# Substitutions in a minibinder against a PhoU-like regulator

The target was a bacterial phosphate transport regulator, a distant homolog of PhoU.

Target sequence: MAFKNKKDRFASLLHDIAVNLREGANFFASFNINSIDDLHIFSDKIKEYETTGDTMVHKIIMELNDAFITPIEREDMLELTNRLDDIMDGLEETAFSLEICQITHYDDYMVKLIEAIQSSTVEIERAVDLVFDKN

Starting binder: MNFLEKVLLSVIEDMVEALRILLDNDDDDDDDDDDDSVFGRIRTVLYRQAEVVESSDDDDEVVEEVIKAARSLINNYKTEEEEEEEEEEEQ

The predicted pose of the binder on its target:
Amino acid sequence: MAFKNKKDRFASLLHDIAVNLREGANFFASFNINSIDDLHIFSDKIKEYETTGDTMVHKIIMELNDAFITPIEREDMLELTNRLDDIMDGLEETAFSLEICQITHYDDYMVKLIEAIQSSTVEIERAVDLVFDKN
Amino acid sequence: MNFLEKVLLSVIEDMVEALRILLDNDDDDDDDDDDDSVFGRIRTVLYRQAEVVESSDDDDEVVEEVIKAARSLINNYKTEEEEEEEEEEEQ
């Protein structure tokens, strides 16, 4: 009983983190920056995704502190959660740096990296669901 | 390589590490060649990430590290058929 309820809760929280990451990365890749004002809008929105993700990370950490048994090794749960948070943090750092440096154009390599990041978050979400049996 | 490119490369490295943890904790013995299997989805992502990172014009050590991490993970989780073929070629 307790294991099943805790497993479902962890799976739900990880799913929520992965969805927020995919949505954040999709916004990051699809938003058109044409002006300095656009940089402020972009950075503010990415910060919202980062803040939402931080809340979800906090929830998982609190659940891990209360849990006697976790669906995978506790160390792996923490590292996975932190890596997913770090991905969003990196996107927010990029958006902030664009804003403060007033950079409104990506170089060709950055475009390729951003597109790869976007498509990868779709697959991370699916992999999270498959590993934690959310489907 | 500029600072923003380095931040984005570190994001890709974090993705590789998240995928490693997911793959390490997949206890599903289903066909790894299935598009819906954990390894199949992760393999596709890792190949794409390695290809994009390799497109750099710079010989930066960060690029090399990210490529190595992605390819090492792919090699650790080869299908049984791929492992047998590789072993036969080495003989």

Every structure and every effect on binding described here was predicted by computation, not measured.

## The core of the first helix

The first candidate combined V11L and A18L. Binder Val11 had packed against target Ile87, Gly90 and Ile117, while Ala18 only grazed target Leu80, Arg83 and Leu84. Built from the starting design, this variant was predicted to be a much weaker binder. No reliable bound arrangement emerged, perhaps because one or both sites lacked room for leucine.

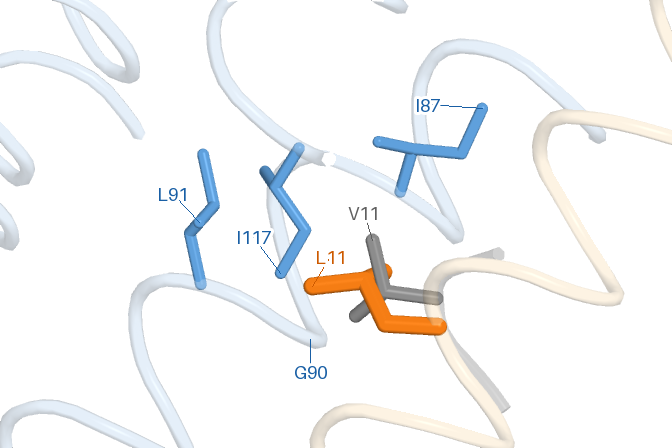
V11L is shown with target Ile87, Gly90, Leu91 and Ile117, the old side chain in gray, the new one in orange and the target's residues in blue. These views use one predicted model apiece and draw its polar contacts as dashes; a bond that most other predictions lack is treated as absent in the text.

Next came L4K and V11Y, replacing the same valine and binder Leu4, which lay against target Thr94, Leu98 and Met110. The pair sharply decreased predicted affinity, and the binder again had no dependable placement. Lysine probably suited the nonpolar patch poorly, and tyrosine may have crowded target Gly90.

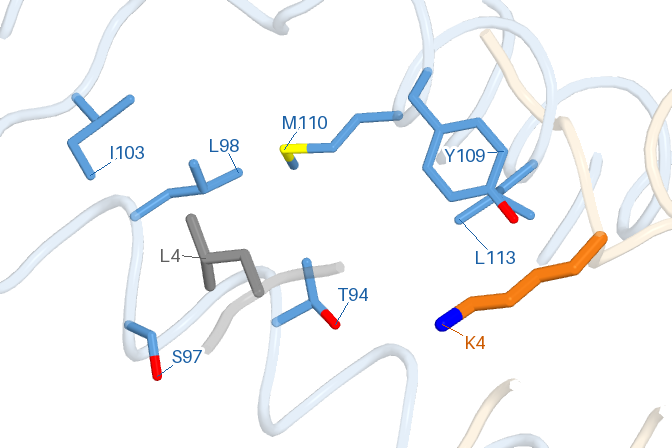
L4K is laid onto the earlier design's pose, near target Thr94, Leu98 and Met110.

## The second helix and the amino-terminal end

Another candidate carried N2Q, V38I and R41K. In the binder, Asn2 had hydrogen-bonded to target Asp107, Val38 touched target Leu130 and Val131, and Arg41 formed a salt bridge with target Glu123 beside Arg126. This variant was modelled to bind less tightly than the best design so far. Gln2 and Lys41 held no lasting contacts, and Ile38 merely brushed target Ala116, Ser119 and Ser120, suggesting that the second helix had shifted.

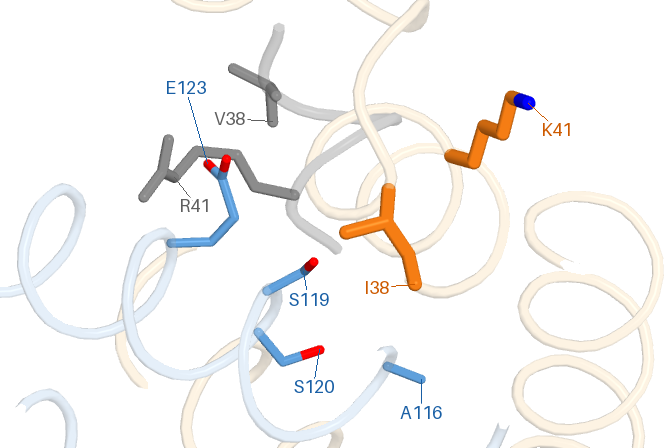
V38I and R41K are shown with target Ala116, Ser119, Ser120 and Glu123, the old binder laid onto the new pose.

V7Y, L8W and V52M enlarged three binder residues. Val7 had rested on target Gly90 and Glu93, Leu8 on target Thr94, Met110, Leu113, Ile114 and Ile117, and Val52 on target Lys112, Leu113 and Ala116. The predicted outcome was a large loss of binding. Met52 added target Tyr109, but Tyr7 retained only Glu93 and Trp8 only Leu113 and Ile117. The rings may have been too bulky to settle in.

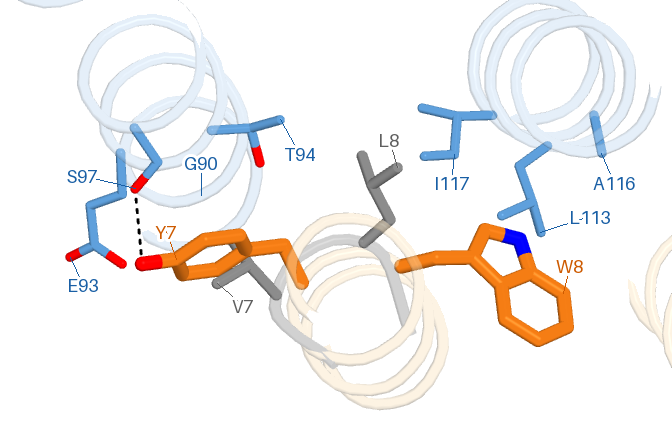
L8W and V7Y are shown with target Gly90, Glu93, Leu113 and Ile117.

M1I, F3Y and R20Y followed. Binder Met1 had skimmed target Tyr109, Phe3 had skimmed target Glu93 and Ser97, and Arg20 made a salt bridge with target Glu79. Taken together, they appeared in the prediction to disfavor binding strongly. Ile1 stayed marginal and Tyr3 gained a hydrogen bond to target Glu93, but Tyr20 lost touch with the target. The missing charge pair plausibly outweighed the new bond.

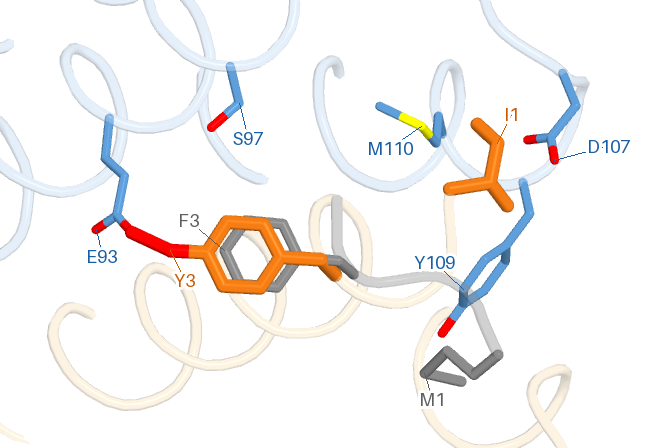
F3Y and M1I are shown with target Glu93, Ser97, Asp107 and Met110.

## The central surface and its flanks

L22N, R41S and I42L were tried together. Binder Leu22 had nestled among target Leu80, Ala127, Val128 and Val131, Arg41 paired with target Glu123, and Ile42 had no regular partner. The resulting variant was computed to be far weaker, with no trustworthy bound structure. Burying a polar amide among hydrocarbon side chains was probably costly, as was shortening the arginine to a neutral serine.

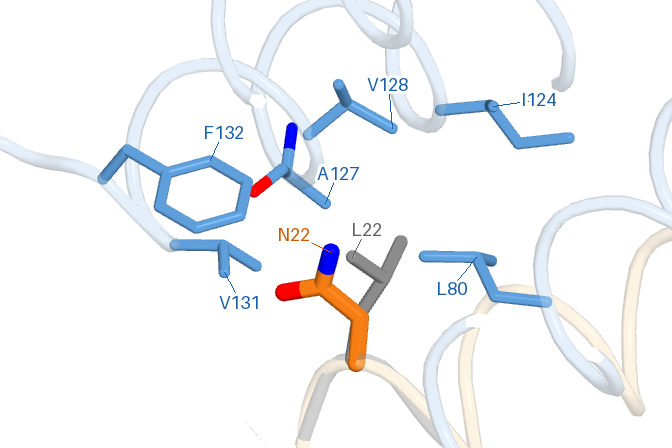
L22N is shown with target Leu80, Ala127, Val128 and Val131.

The next substitutions were M15L, V45I and Q49A. Binder Met15 had contacted target Ile87, Ile117, Ser120, Thr121 and Ile124. Val45 lay on target Ser120 and Glu123, and Gln49 hydrogen-bonded to that serine. The changes decreased predicted affinity. Ile45 added target Ser119, but Leu15 let go of Thr121 and Ala49 made no stable contact. Removing the hydrogen bond was one likely cause.

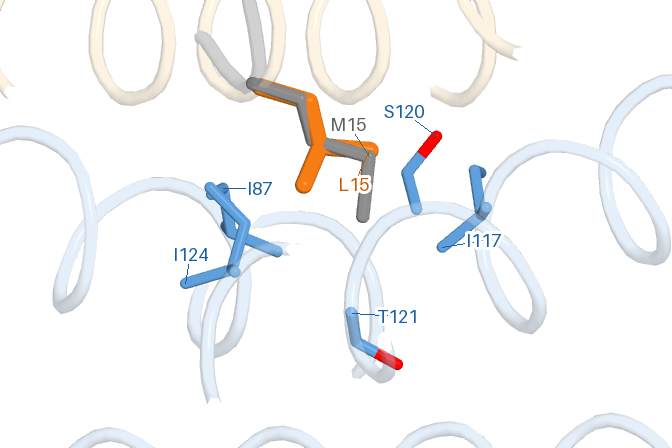
M15L is shown with target Ile87, Ile117, Ser120, Thr121 and Ile124.

E5K, V7Y and S37A came next. Binder Glu5 had packed on target Tyr109 and Met110 near the like-charged Asp107, Val7 covered target Gly90 and Glu93, and Ser37 grazed target Leu130. This candidate was expected to bind less tightly than the best design so far. Lys5 kept only target Tyr109 and formed no salt bridge, Tyr7 traded Gly90 for Thr94, and Ala37 was disengaged. Binder Val11 also left target Ile87, so the tyrosine may have disturbed the helix's seating.

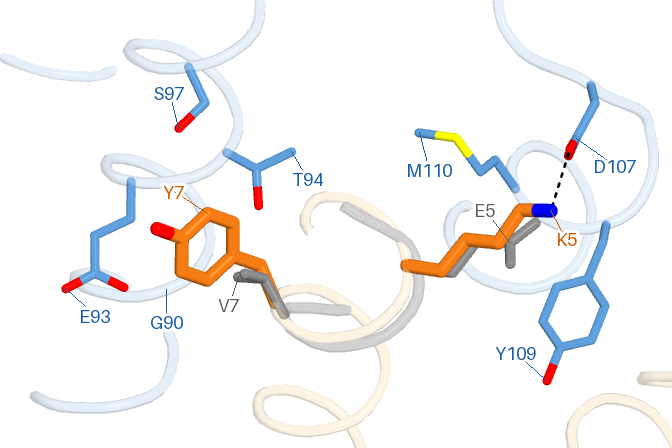
E5K and V7Y are shown with target Gly90, Glu93, Thr94, Asp107 and Tyr109.

A further candidate joined L19Y, I21W and R48N. Binder Leu19 had touched target Ile124, Ile21 sat on target Asp76, Glu79 and Leu80, and Arg48 scarcely reached target Ser119. The computed outcome was a severe loss of binding. The complex could not be modelled with confidence, possibly because the aromatic rings overfilled sites suited to aliphatic residues.

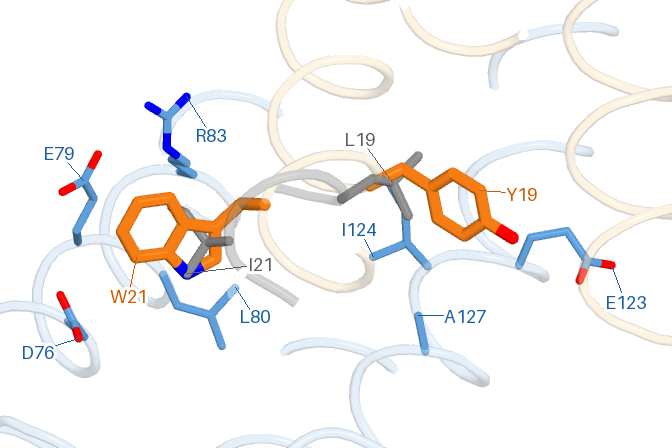
I21W and L19Y are shown with target Asp76, Glu79, Leu80 and Ile124.

E5R, A18D and R48Y revisited binder Glu5, beside target Asp107, Tyr109 and Met110, along with the lightly engaged Ala18 and Arg48. As a group, they appeared to disfavor binding heavily in the prediction, which gave no convincing complex. Aspartate near target Leu80 and Leu84 may have been both too large and too polar, though its effect was not isolated.

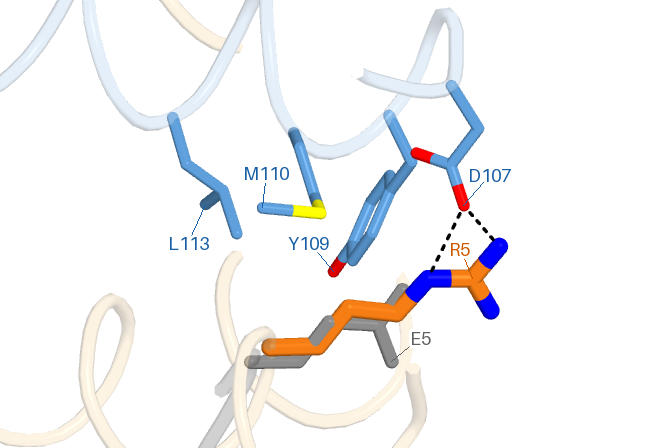
E5R is shown with target Asp107, Tyr109, Met110 and Leu113.

## Along the length of the first helix

L8I and N25W altered the binder's well-enclosed Leu8 and its Asn25, which had touched target Ile72 and hydrogen-bonded to Asp76. Against the best design so far, this was the weaker predicted binder. Trp25 spread onto target Leu14, Met77, Leu80, Val131 and Phe132 but gave up the hydrogen bond, while Ile8 lost target Ile114. The added surface apparently did not compensate for the poorer fit.

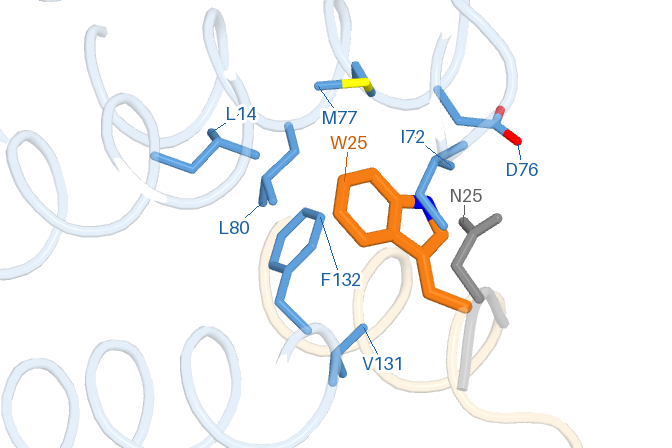
N25W is shown with target Ile72, Asp76, Met77, Leu80 and Phe132.

E17D, I21T and R48N shortened three binder side chains. Glu17 had leaned on target Arg83 near the like-charged Glu79, Ile21 covered target Asp76, Glu79 and Leu80, and Arg48 hardly met target Ser119. Together they greatly decreased modelled affinity. Asp17 gained a salt bridge with target Arg83, but Thr21 lost Glu79 and Asn48 had no lasting partner. Binder Arg41 also lost its salt bridge with target Glu123, so one charge pair may simply have replaced another while packing worsened.

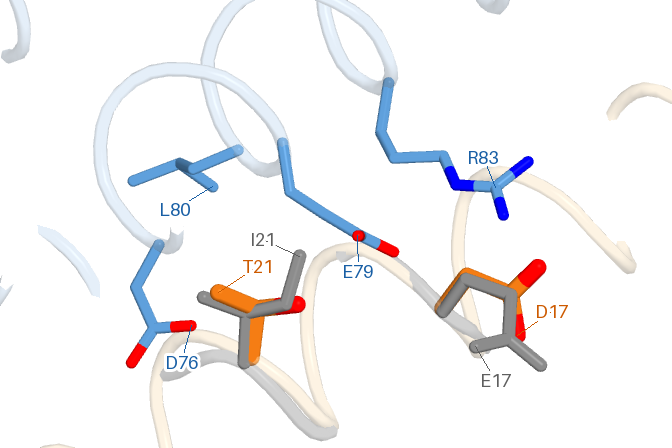
I21T and E17D are shown with target Asp76, Glu79, Leu80 and Arg83.

F3Q and L9A replaced binder Phe3, at the fringe of target Glu93 and Ser97, and Leu9, which packed on target Leu113. The variant was predicted to bind less tightly than the best design so far. Neither new residue held a contact, and binder Ile12 also parted from target Leu113. Thinner hydrophobic cover over that leucine was a likely reason.

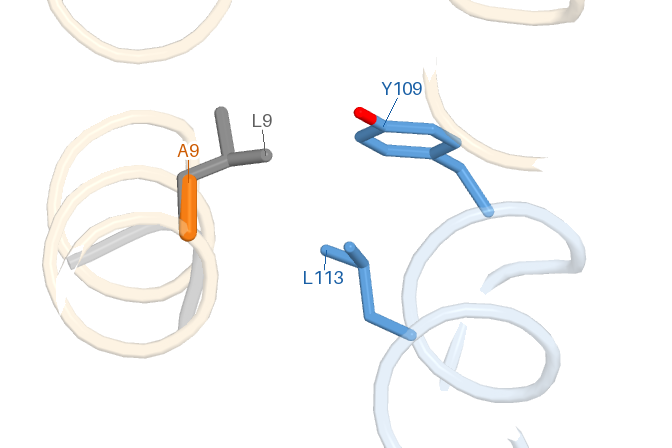
L9A is shown with target Tyr109 and Leu113.

L4I and D14T were then combined. Binder Leu4 had touched target Thr94, Leu98 and Met110, and Asp14 formed a salt bridge with target Arg83 while sitting close to Asp86. The predicted outcome was a gain in binding, and this candidate became the best design so far. Ile4 exchanged target Thr94 for Ser97, which binder Phe3 now also engaged, and Thr14 packed on target Arg83 and Ile87. Relief of repulsion from Asp86 may have repaid the lost salt bridge, although either substitution could have driven the gain.

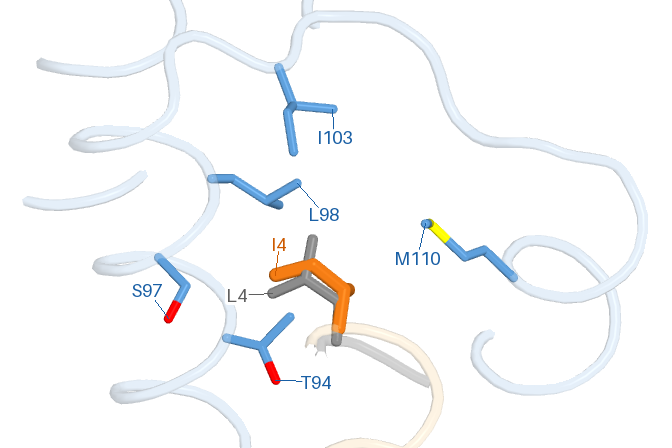
L4I is shown with target Thr94, Ser97, Leu98 and Met110.

## The two helices and their connecting loop

N25Y, V38M and V53A were added to that design. Binder Asn25 had engaged target Ile72 and Asp76, Val38 lay on target Leu130 and Val131, and Val53 made a backbone hydrogen bond with target Tyr109. As a set, they appeared to disfavor predicted binding markedly. Tyr25 kept only target Ile72, Met38 and Ala53 lost their contacts, and the salt bridge from binder Arg41 disappeared. Binder Ile67 and Ile74 now met the target, suggesting a broader rearrangement.

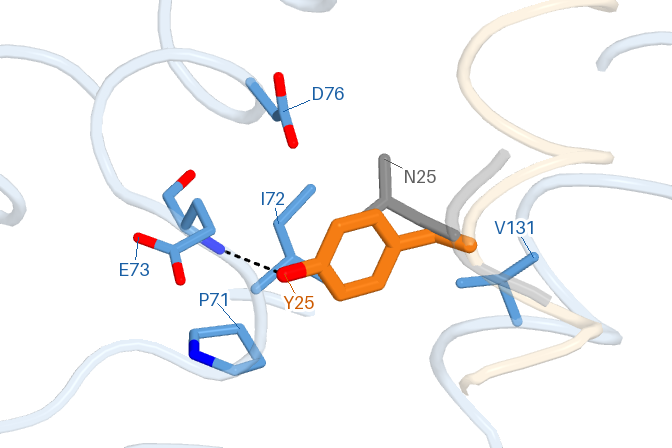
N25Y is shown with target Ile72, Asp76 and Val131.

M15Q, D24K and V38M formed the next candidate. In the best design so far, Met15 touched target Ile87, Ile117, Ser120 and Ile124, Asp24 had no regular partner, and Val38 rested on target Leu130 and Val131. The variant was computed to be the stronger binder, and all three substitutions were carried forward. Gln15 kept most of the packing and hydrogen-bonded to the backbone of target Ile117, Lys24 formed a salt bridge with target Asp76, and Met38 added target Ala127. Each could have helped, but the earlier loss with V38M showed that its fit depended on the accompanying changes.

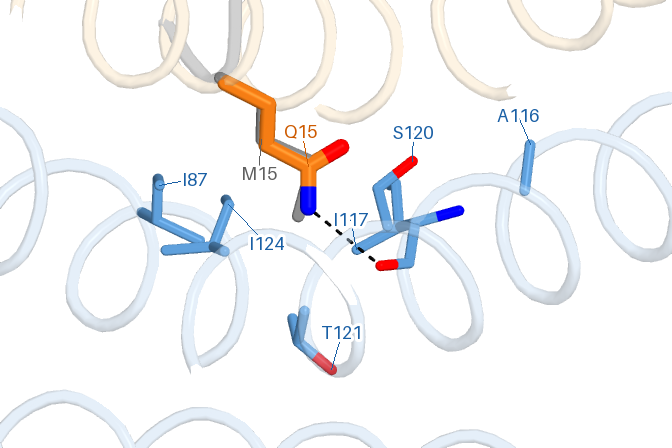
M15Q is shown with target Ile87, Ile117, Ser120 and Ile124.

D26E and R41Y were made on this background. Binder Asp26 had brushed target Lys134, while Arg41 packed against target Glu123 and Arg126 and made a salt bridge with the glutamate. The pair decreased predicted affinity. Glu26 only skimmed target Val131, and Tyr41 preserved the packing without the charge pair. That salt bridge probably mattered more than any repulsion from target Arg126.

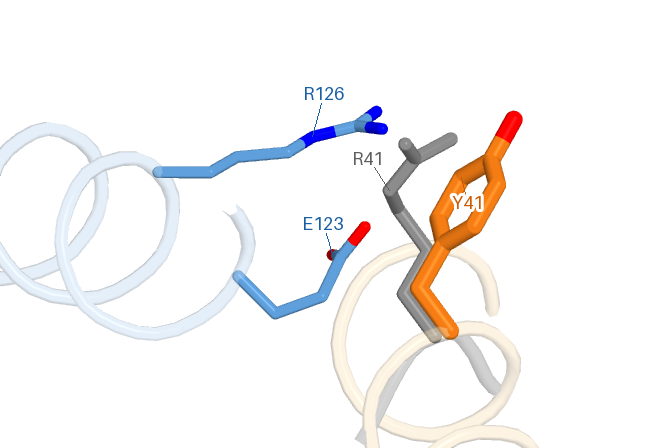
R41Y is shown with target Glu123 and Arg126.

## What this target wants from a binder

The best design overall carried L4I, D14T, M15Q, D24K and V38M. It was predicted to bind better than the starting design, with a confidently modelled interface.

Final binder: MNFIEKVLLSVIETQVEALRILLKNDDDDDDDDDDDSMFGRIRTVLYRQAEVVESSDDDDEVVEEVIKAARSLINNYKTEEEEEEEEEEEQ

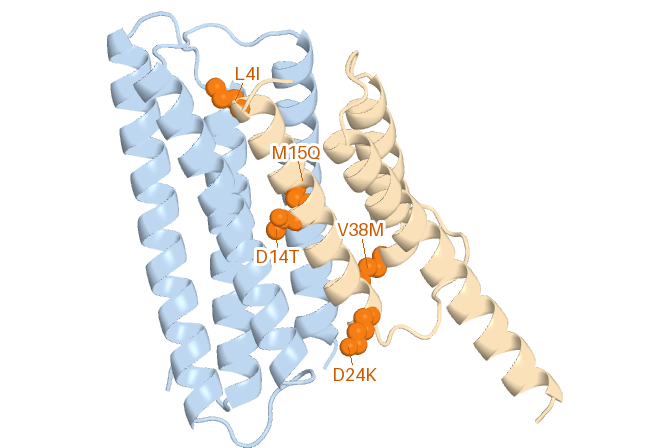
The whole final complex shows the target in pale blue and the binder in pale orange, with side chains that differ from the start as orange spheres.

The predictions favored a first helix lined with modest aliphatic side chains: Ile4, Val7, Leu8, Leu9, Val11, Ile12, Leu19, Ile21 and Leu22. These covered the target from Leu98 and Met110, past Gly90 and Ile117, to Leu80 and Val131. Uncharged polar residues fitted at binder positions 14 and 15, and Met38, Val45 and Val52 supplied packing from the second helix.

Around that core, the favored design placed positive side chains against target acids: binder Arg20 with Glu79, Lys24 with Asp76, and Arg41 with Glu123. It also kept hydrogen bonds from binder Asn25 to target Asp76 and from binder Gln49 to target Ser120.

The predictions argued against extra bulk at binder positions 7, 8, 11, 18 and 21, aromatic rings at 25, charged or polar residues at 4 and 22, and replacing Arg41. Because every candidate carried several substitutions, these preferences remained inferences from combinations.